Redesigning a minibinder against Fictibacillus DinB

The target was the damage-inducible protein DinB from Fictibacillus, and the starting design was a 76-residue minibinder. All structures and binding effects described here were inferred by computation, not observed in experiments.

Target sequence: MNRITPILRQLEVANRSILNLIDSMEASDLDISLGQNKRNVRELLTHISSIYKADVLIMNETGQKEIEKFYSGHDPQTSGQIKERLTSNFEYLKDSIRHYREEDWLVVTTSWWGVSYSRYEWMLEILAHTYHHRGQLHTALSMNGKDLAVPLFE

Starting design: SDISSMSPDELDDFIRRLAKEAVKYGSPRAIAIARAFGGLPPVSDGPFDPESLDLSKLSPEQRRIAIRLVRDALDD

Folding the sequences together gives this model.
């Protein structure tokens, strides 16, 4: 039994629902504030779009210089660019773990800021982190009058 | 926030402000990231003073990345 399959199934649900939430937005919704001194929706979605690949890099003990390369360049500005990044980074995550065996999931890796998790726990963290931000996005849109007839779960 | 139009001094001021917030709220991840960009070991056994960060060797792109990563760690 592959223990990661339920986590991946839930990540598919989270990713698809976030893509559908983006489809329900107008361009001006990207500027909605999440609160005083907090990210706006564009910045939140930019962050969400980076989680999958950033955390694979962390899960593989990638150093600071390579993390800087990942974040180099321009951030996405439009809903279309955000969706493209979400899609490509989710495929990167799936491709990166495609050949992991059970023993690979038990390997403990340490982030460059000193947190140690098994690769399995890093995947749980990715899932929890993605759903956390879906909640922020959904609430921000709902509080700003958006009709969110988007299924959040299957 | 138009980070792309900020001068190096403005970017450095922003990094130090975020580092001060990281200390105030006790965010170990944000502190470690600010330290790493400021020429210090990410994990330390001593007190951290955001004014001690050496930002002088950062490129403009590295300054922008530092802001992004510290802010994300604070807002997560």

The binder met the target with its second and third helices. On helix 2, Arg29, Ala32, Ile33 and Ala36 lay against the target's Trp112 and Trp113. Helix 3 ran across the target's Glu68 and Tyr71, with binder Arg68 forming a salt bridge to target Asp75. At the binder's tail, Asp72 and Asp76 paired with target Arg39, and Asp76 also reached a cluster of target histidines: His47, His129 and His133.

Each variant was built on, and compared with, the current lead, initially the starting design. Substitutions always refer to binder residues.

1. The first variant combined Val43 to Ala with Asp76 to Trp. Val43 had grazed target Trp113 and Gly114, while Asp76 had bonded to Arg39 and the histidine cluster. The pair was predicted to be tolerated, and the lead stayed as it was. Ala43 made no lasting contact, and Trp76 held Arg39 only backbone to backbone. New hydrogen bonds from binder Asp75 to target His132 and Gln136 may have compensated.

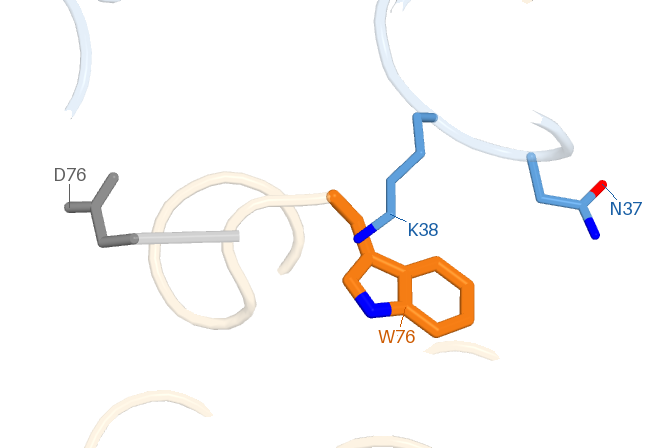
Asp76 to Trp near target Asn37 and Lys38, with the old binder laid onto the new pose, the old side chain gray, the new one orange and target residues blue. These views use one predicted model apiece and draw its polar contacts as dashes; some don't hold up in repeat predictions, and the text doesn't count them.

2. Ile65 to Val came with Leu69 to Met. Both old side chains had rested on target Tyr71, and Ile65 also on Glu68. Computed binding went up, making this the current lead. Val65 added target Ser72, while Met69 spread across Ile67, Glu68, Tyr71 and Trp112. A long, flexible methionine plausibly filled this largely hydrophobic patch better, though neither substitution was tried alone. In this lead, binder Arg29 paired with target Asp55, and binder Asp75 occupied the histidine cluster.

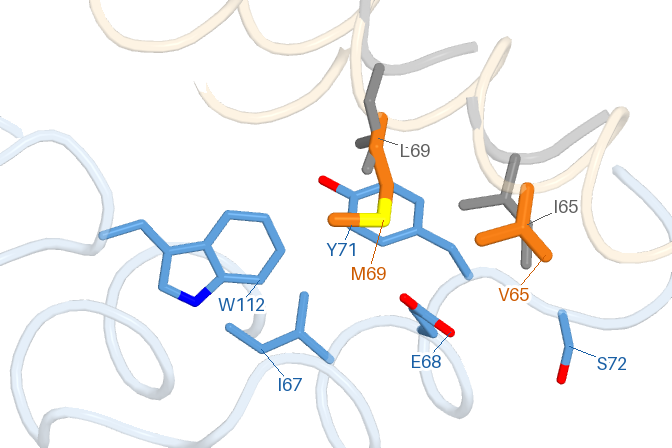
Ile65 to Val and Leu69 to Met with target Ile67, Glu68, Tyr71, Ser72 and Trp112.

3. Next came Glu61 to Phe, Arg68 to Lys, Asp75 to Glu and Asp76 to Phe. Glu61 had bonded to the target's Gly73 backbone, and Arg68 to its Tyr71 and Gly73 backbone and Asp75. Binder Asp75 had held the histidines, and Asp76 had paired with target Lys38 and Arg39. The predicted effect was negative. Glu75 kept the histidines and Lys68 its salt bridge, but the Gly73 bonds and the salt bridges of position 76 vanished. Replacing acids with uncharged rings may explain the loss.

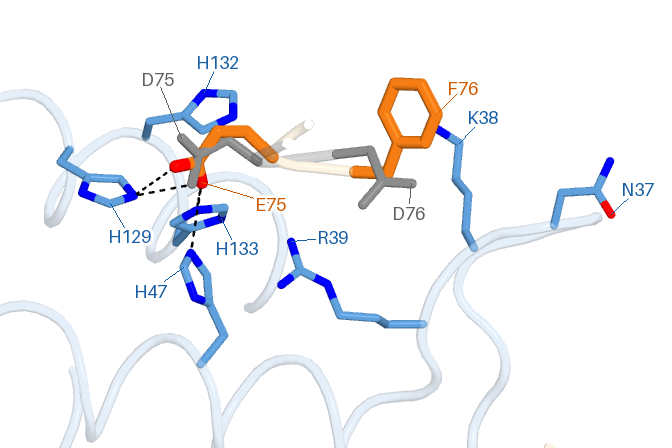
Asp75 to Glu and Asp76 to Phe with target Lys38, Arg39, His47, His129 and His133.

4. Ser4 to Asn and Val43 to Gln altered two loop positions. Ser4 had had no stable partner, and Val43 had leaned on target Trp113. Computed binding was about unchanged, so neither was kept. Asn4 hydrogen-bonded to target His74, and Gln43 to the Trp112 backbone. Such peripheral bonds may gain little because water competes for the same groups.

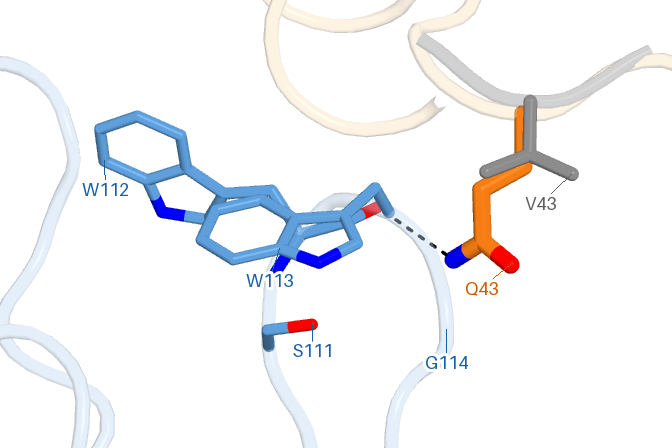
Val43 to Gln with target Ser111, Trp112, Trp113 and Gly114.

5. Pro47 to Trp was paired with Glu61 to Val. Pro47 had stayed clear of the target, whereas Glu61 had bonded to its Gly73 backbone. This variant was expected to be a weaker binder. Trp47 found no partner, and Val61 only brushed Ser72. A valine side chain cannot hydrogen-bond, which offers one explanation, although removing the proline may also have loosened the binder's loop.

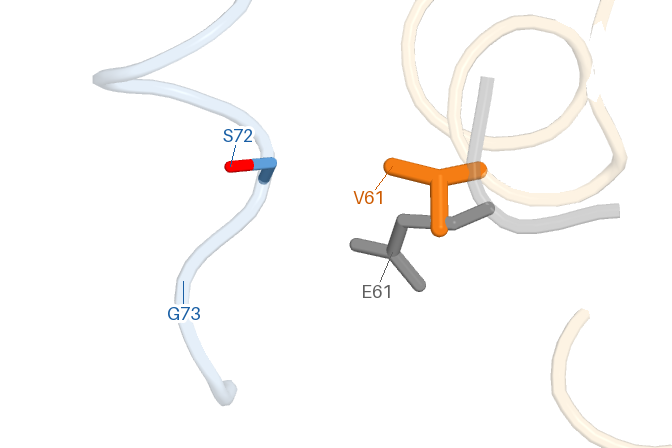
Glu61 to Val with target Ser72 and Gly73.

6. Asp72 to Thr and Asp75 to Glu changed the end of helix 3. Asp72 had hydrogen-bonded to target His47, Ser50 and Tyr71, and Asp75 to the histidine cluster. Computed binding went down sharply. Thr72 retained only His47, and Glu75 left the cluster for Arg39. Since Glu75 had held the histidines in variant 3, glutamate can fit there, and losing Asp72 may have unsettled the whole polar network.

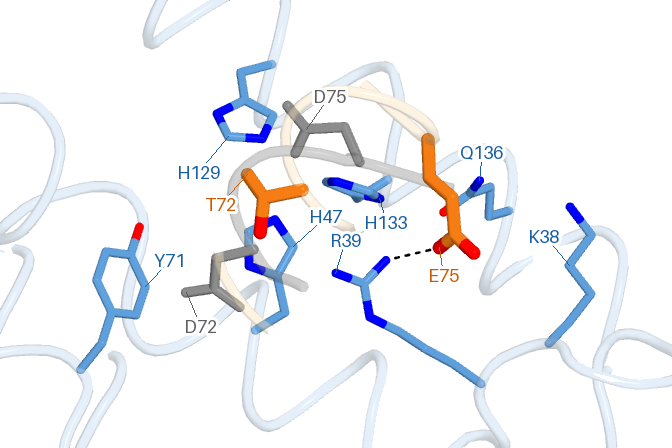
Asp72 to Thr and Asp75 to Glu with target Arg39, His47, Tyr71, His129 and His133.

7. This variant carried Arg68 to His and Asp76 to Glu. Arg68 had tied the target's Tyr71 and Gly73 backbone to its Asp75, while binder Asp76 had paired with Lys38 and Arg39. The combination was predicted to be damaging. His68 still touched Tyr71 and bonded to target Asp75, but lost the backbone bonds and salt bridge, probably being too short and mostly uncharged. Glu76 also lost its salt bridges, so either substitution could have been responsible.

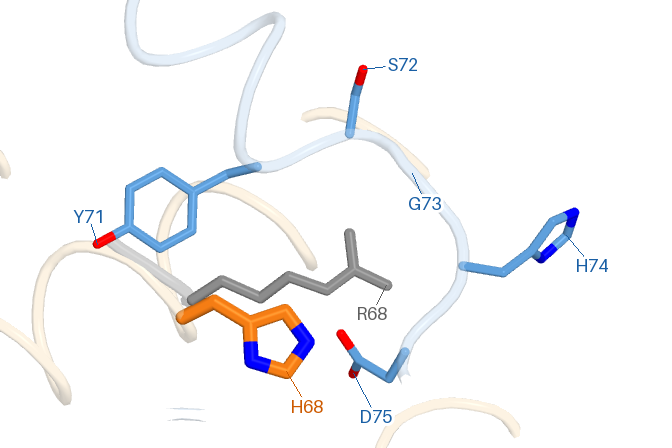
Arg68 to His with the target segment from Tyr71 to Asp75.

8. Ser1 to Glu, Arg29 to Trp, Glu61 to Thr and Arg68 to Val were made together. Ser1 had skimmed target Glu43, Arg29 had engaged Asp55 and Trp113, and Glu61 and Arg68 had bonded to the loop around Gly73. Computed binding fell. Trp29 spread over target Trp113, Val115, Tyr117, Trp122 and Glu125, but Thr61 and Val68 made none of the former polar bonds. The broader packing apparently did not repay those losses.

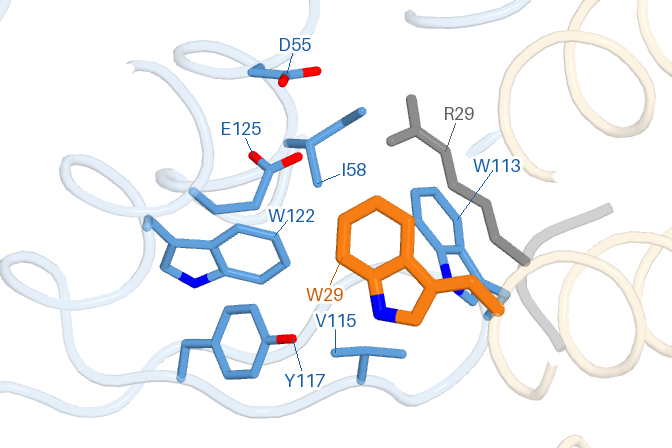
Arg29 to Trp with target Asp55, Trp113, Val115, Tyr117, Trp122 and Glu125.

9. Val43 to Gln joined Arg68 to Lys and Asp75 to Leu. The old residues had contacted target Trp113, the segment from Tyr71 to Asp75, and the histidines, respectively. The predicted effect was neutral, leaving the lead in place. Lys68 preserved the backbone bonds and salt bridge, as a long, positive side chain can. Leu75 turned to target Lys38 and Arg39 while binder Asp76 moved against His47, perhaps offsetting the removed acid.

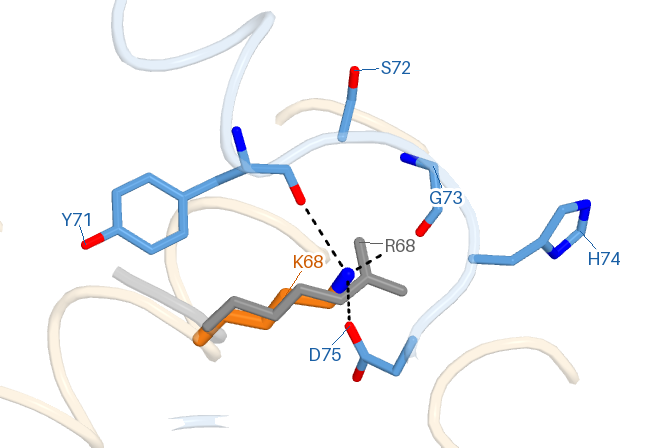
Arg68 to Lys with the target segment from Tyr71 to Asp75.

10. Arg29 to Lys and Ala32 to Leu changed two residues lying against target Trp113, with Arg29 also paired to Asp55. A weaker binder was expected from this pair. Both new side chains still touched Trp113, but the Asp55 salt bridge was lost, as it had been without a net cost in variant 9. Binder Val43 also slipped off Trp113, so the larger leucine may have crowded this surface.

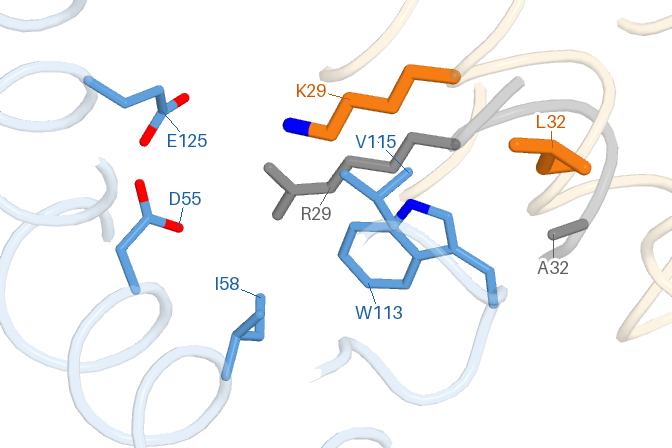
Arg29 to Lys and Ala32 to Leu with target Asp55, Ile58 and Trp113.

11. Ser4 to Asn was combined with Arg68 to Lys and Asp75 to Leu. Ser4 had been free, Arg68 had gripped the target segment from Tyr71 to Asp75, and binder Asp75 had held the histidines. The set was predicted to be advantageous and became the current lead. Asn4 bonded to target His74, Lys68 kept the polar links, Leu75 lay along Arg39, and binder Asp76 took over the histidines. Asn4 was the obvious addition relative to variant 9, but that variant also carried Gln43, and variant 4 had shown no gain. The benefit may therefore have depended on the combination.

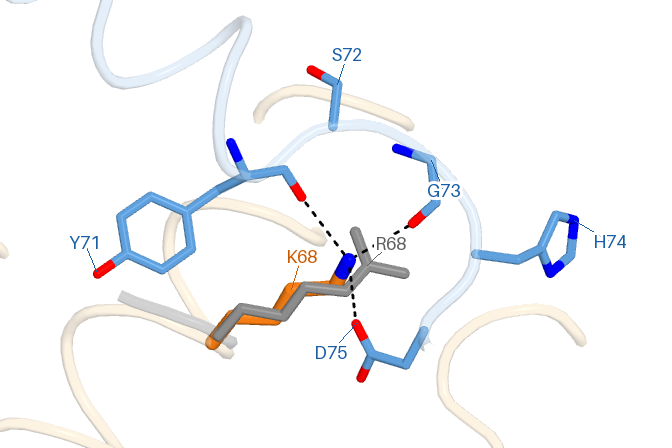
Arg68 to Lys beside target Tyr71, Ser72, Gly73, His74 and Asp75.

12. Ala36 to Leu, Phe37 to Leu and Val43 to Leu accompanied Leu75 to Gly. In that order, the old residues had grazed target Gln64 and rested on Glu68, Trp113 and Arg39. The predicted effect was strongly negative. Leu36 pressed against Gln64 and Trp112, but Leu37 and Leu43 hardly reached their partners, and Gly75 offered only a backbone bond to His132. Binder Glu61 also lost its contacts. Poorer packing and a helix end loosened by glycine were both plausible causes.

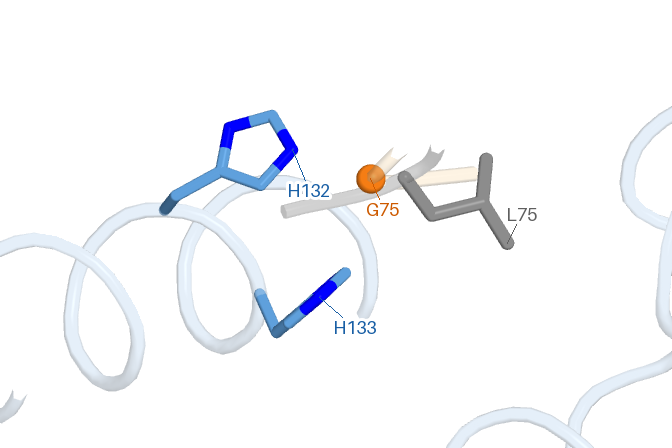
Leu75 to Gly near target His132 and His133, with the old binder laid onto the new pose.

13. Arg29 to Gly and Phe37 to Ile replaced side chains that had lain on target Trp113 and Glu68, respectively. Computed binding dropped. Neither new residue made more than a glancing contact, and the binder shifted, pulling its Asn4 and Glu61 off the target. The larger side chains had probably helped to seat helix 2.

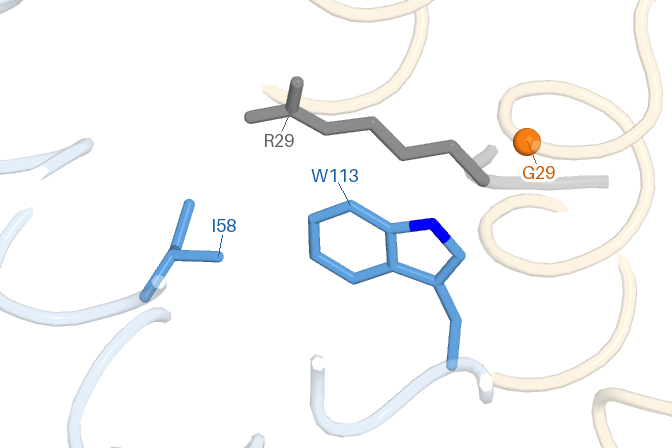
Arg29 to Gly with target Ile58 and Trp113.

14. Ala36 to Thr, Val43 to Met and Gln62 to Asn came next. Ala36 had brushed target Gln64, Val43 had touched Trp113, and Gln62 had hydrogen-bonded to Glu68. These were predicted to be tolerated, without displacing the lead. Thr36 met Trp112, Met43 covered Trp113 and Gly114, and Asn62 kept the Glu68 bond. Each seemed able to do its predecessor's job.

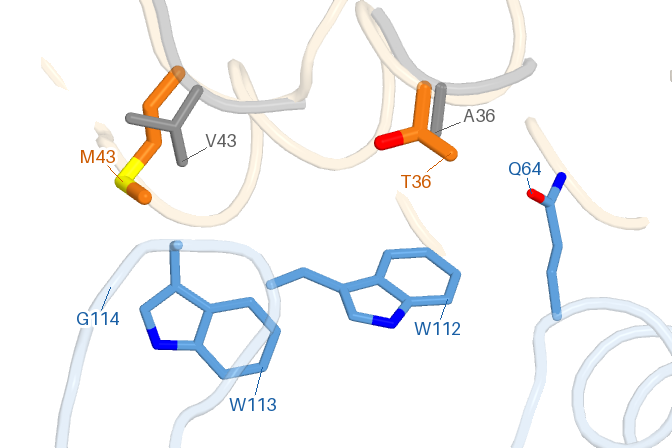
Ala36 to Thr and Val43 to Met with target Gln64, Trp112, Trp113 and Gly114.

15. Arg29 to Leu and Ala32 to Arg were combined with Leu75 to Met and Asp76 to Thr. The first two positions had contacted target Trp113, Leu75 had touched Arg39, and Asp76 had bound Arg39 and the histidines. This was expected to be a much weaker binder. The first three positions kept their partners, but Thr76 made only backbone bonds to target His132 and Gln136. Unlike in variant 1, no acid remained at 75 to compensate, a likely contributor to the loss.

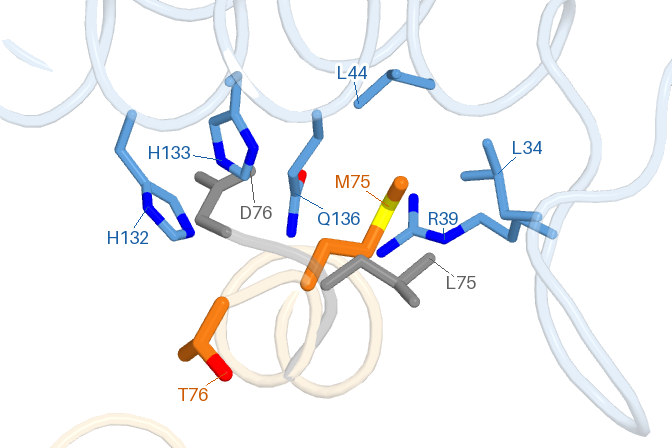
Leu75 to Met and Asp76 to Thr with target Arg39, Leu44, His132, His133 and Gln136, the old binder laid onto the new pose.

16. Pro8 to Ala, Tyr25 to Ser, Val43 to Gln and Phe48 to Leu were introduced together. Only Val43 had had a steady partner, target Trp113. Computed binding rose, and all four passed into the current lead. Gln43 stayed on Trp113 and the others remained off the target, while binder Gln62 settled against target Glu68 and Leu75 reached Lys38. These small shifts did not clearly explain the gain, which may have arisen within the binder's own fold.

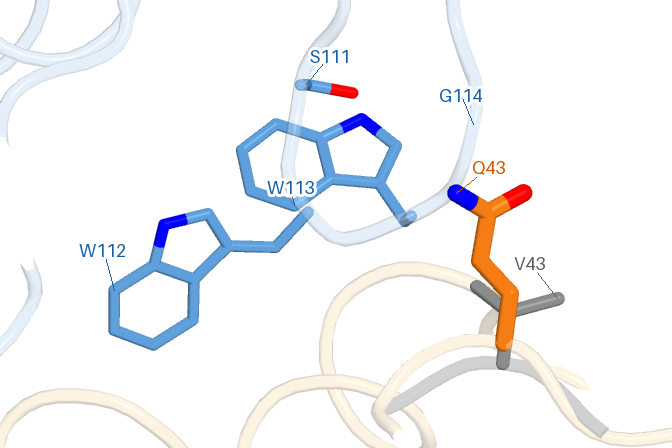
Val43 to Gln beside target Ser111, Trp112, Trp113 and Gly114.

17. Asn4 to Thr, Ala36 to Gln, Glu61 to Gln and Gln62 to His replaced residues contacting target His74, Trp112, Ser72 with Gly73, and Glu68, respectively. The set was predicted to be severely damaging. Gln36 gained a hydrogen bond to Gln64 and Gln61 one to Ser72, but Thr4 let go, the Gly73 bond from position 61 disappeared, and His62 scarcely met Glu68. Several losses around helix 3 probably added up.

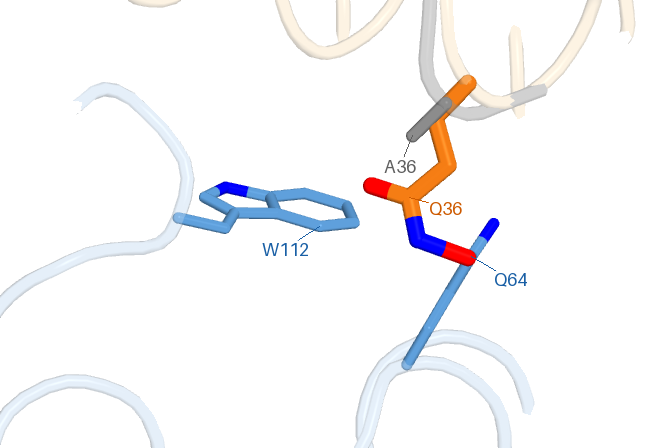
Ala36 to Gln with target Gln64 and Trp112.

Variant 16 was the best design overall, with a confidently modelled interface and far stronger predicted binding than the start. It accumulated the substitutions of variants 2, 11 and 16.

Final design: SDINSMSADELDDFIRRLAKEAVKSGSPRAIAIARAFGGLPPQSDGPLDPESLDLSKLSPEQRRVAIKMVRDALLD

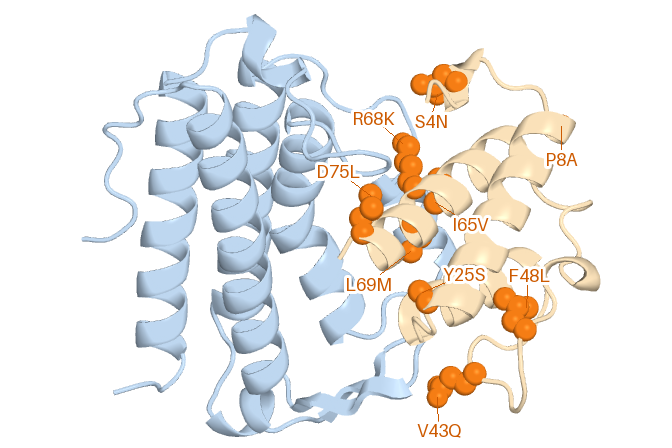
The final complex, with the target pale blue, the binder pale orange and side chains differing from the start as orange spheres.

Because substitutions always came in groups, the preferences at individual positions remain inferences. Against target Trp112 and Trp113, the predictions favor binder Arg29, Ile33 and small residues at 32 and 36, with Phe37 on target Glu68. Binder position 43 accepted varied side chains. Around target Tyr71, they favor Val65 with Met69. Along the neighboring target loop, they favor Glu61 and a long positive side chain, Lys or Arg, at 68, supported by Asn4 and an amide at 62 facing target Glu68.

At the tail, the predictions favor keeping Asp72 and an aspartate at 75 or 76 for the target's histidines and Arg39, with Leu75 suitable when Asp76 fills that role. They argue against leaving both 75 and 76 without an acid, shortening 68, replacing Arg29, Phe37 or Glu61, adding much bulk at 32 or 36, and trading established polar bonds for hydrophobic contact.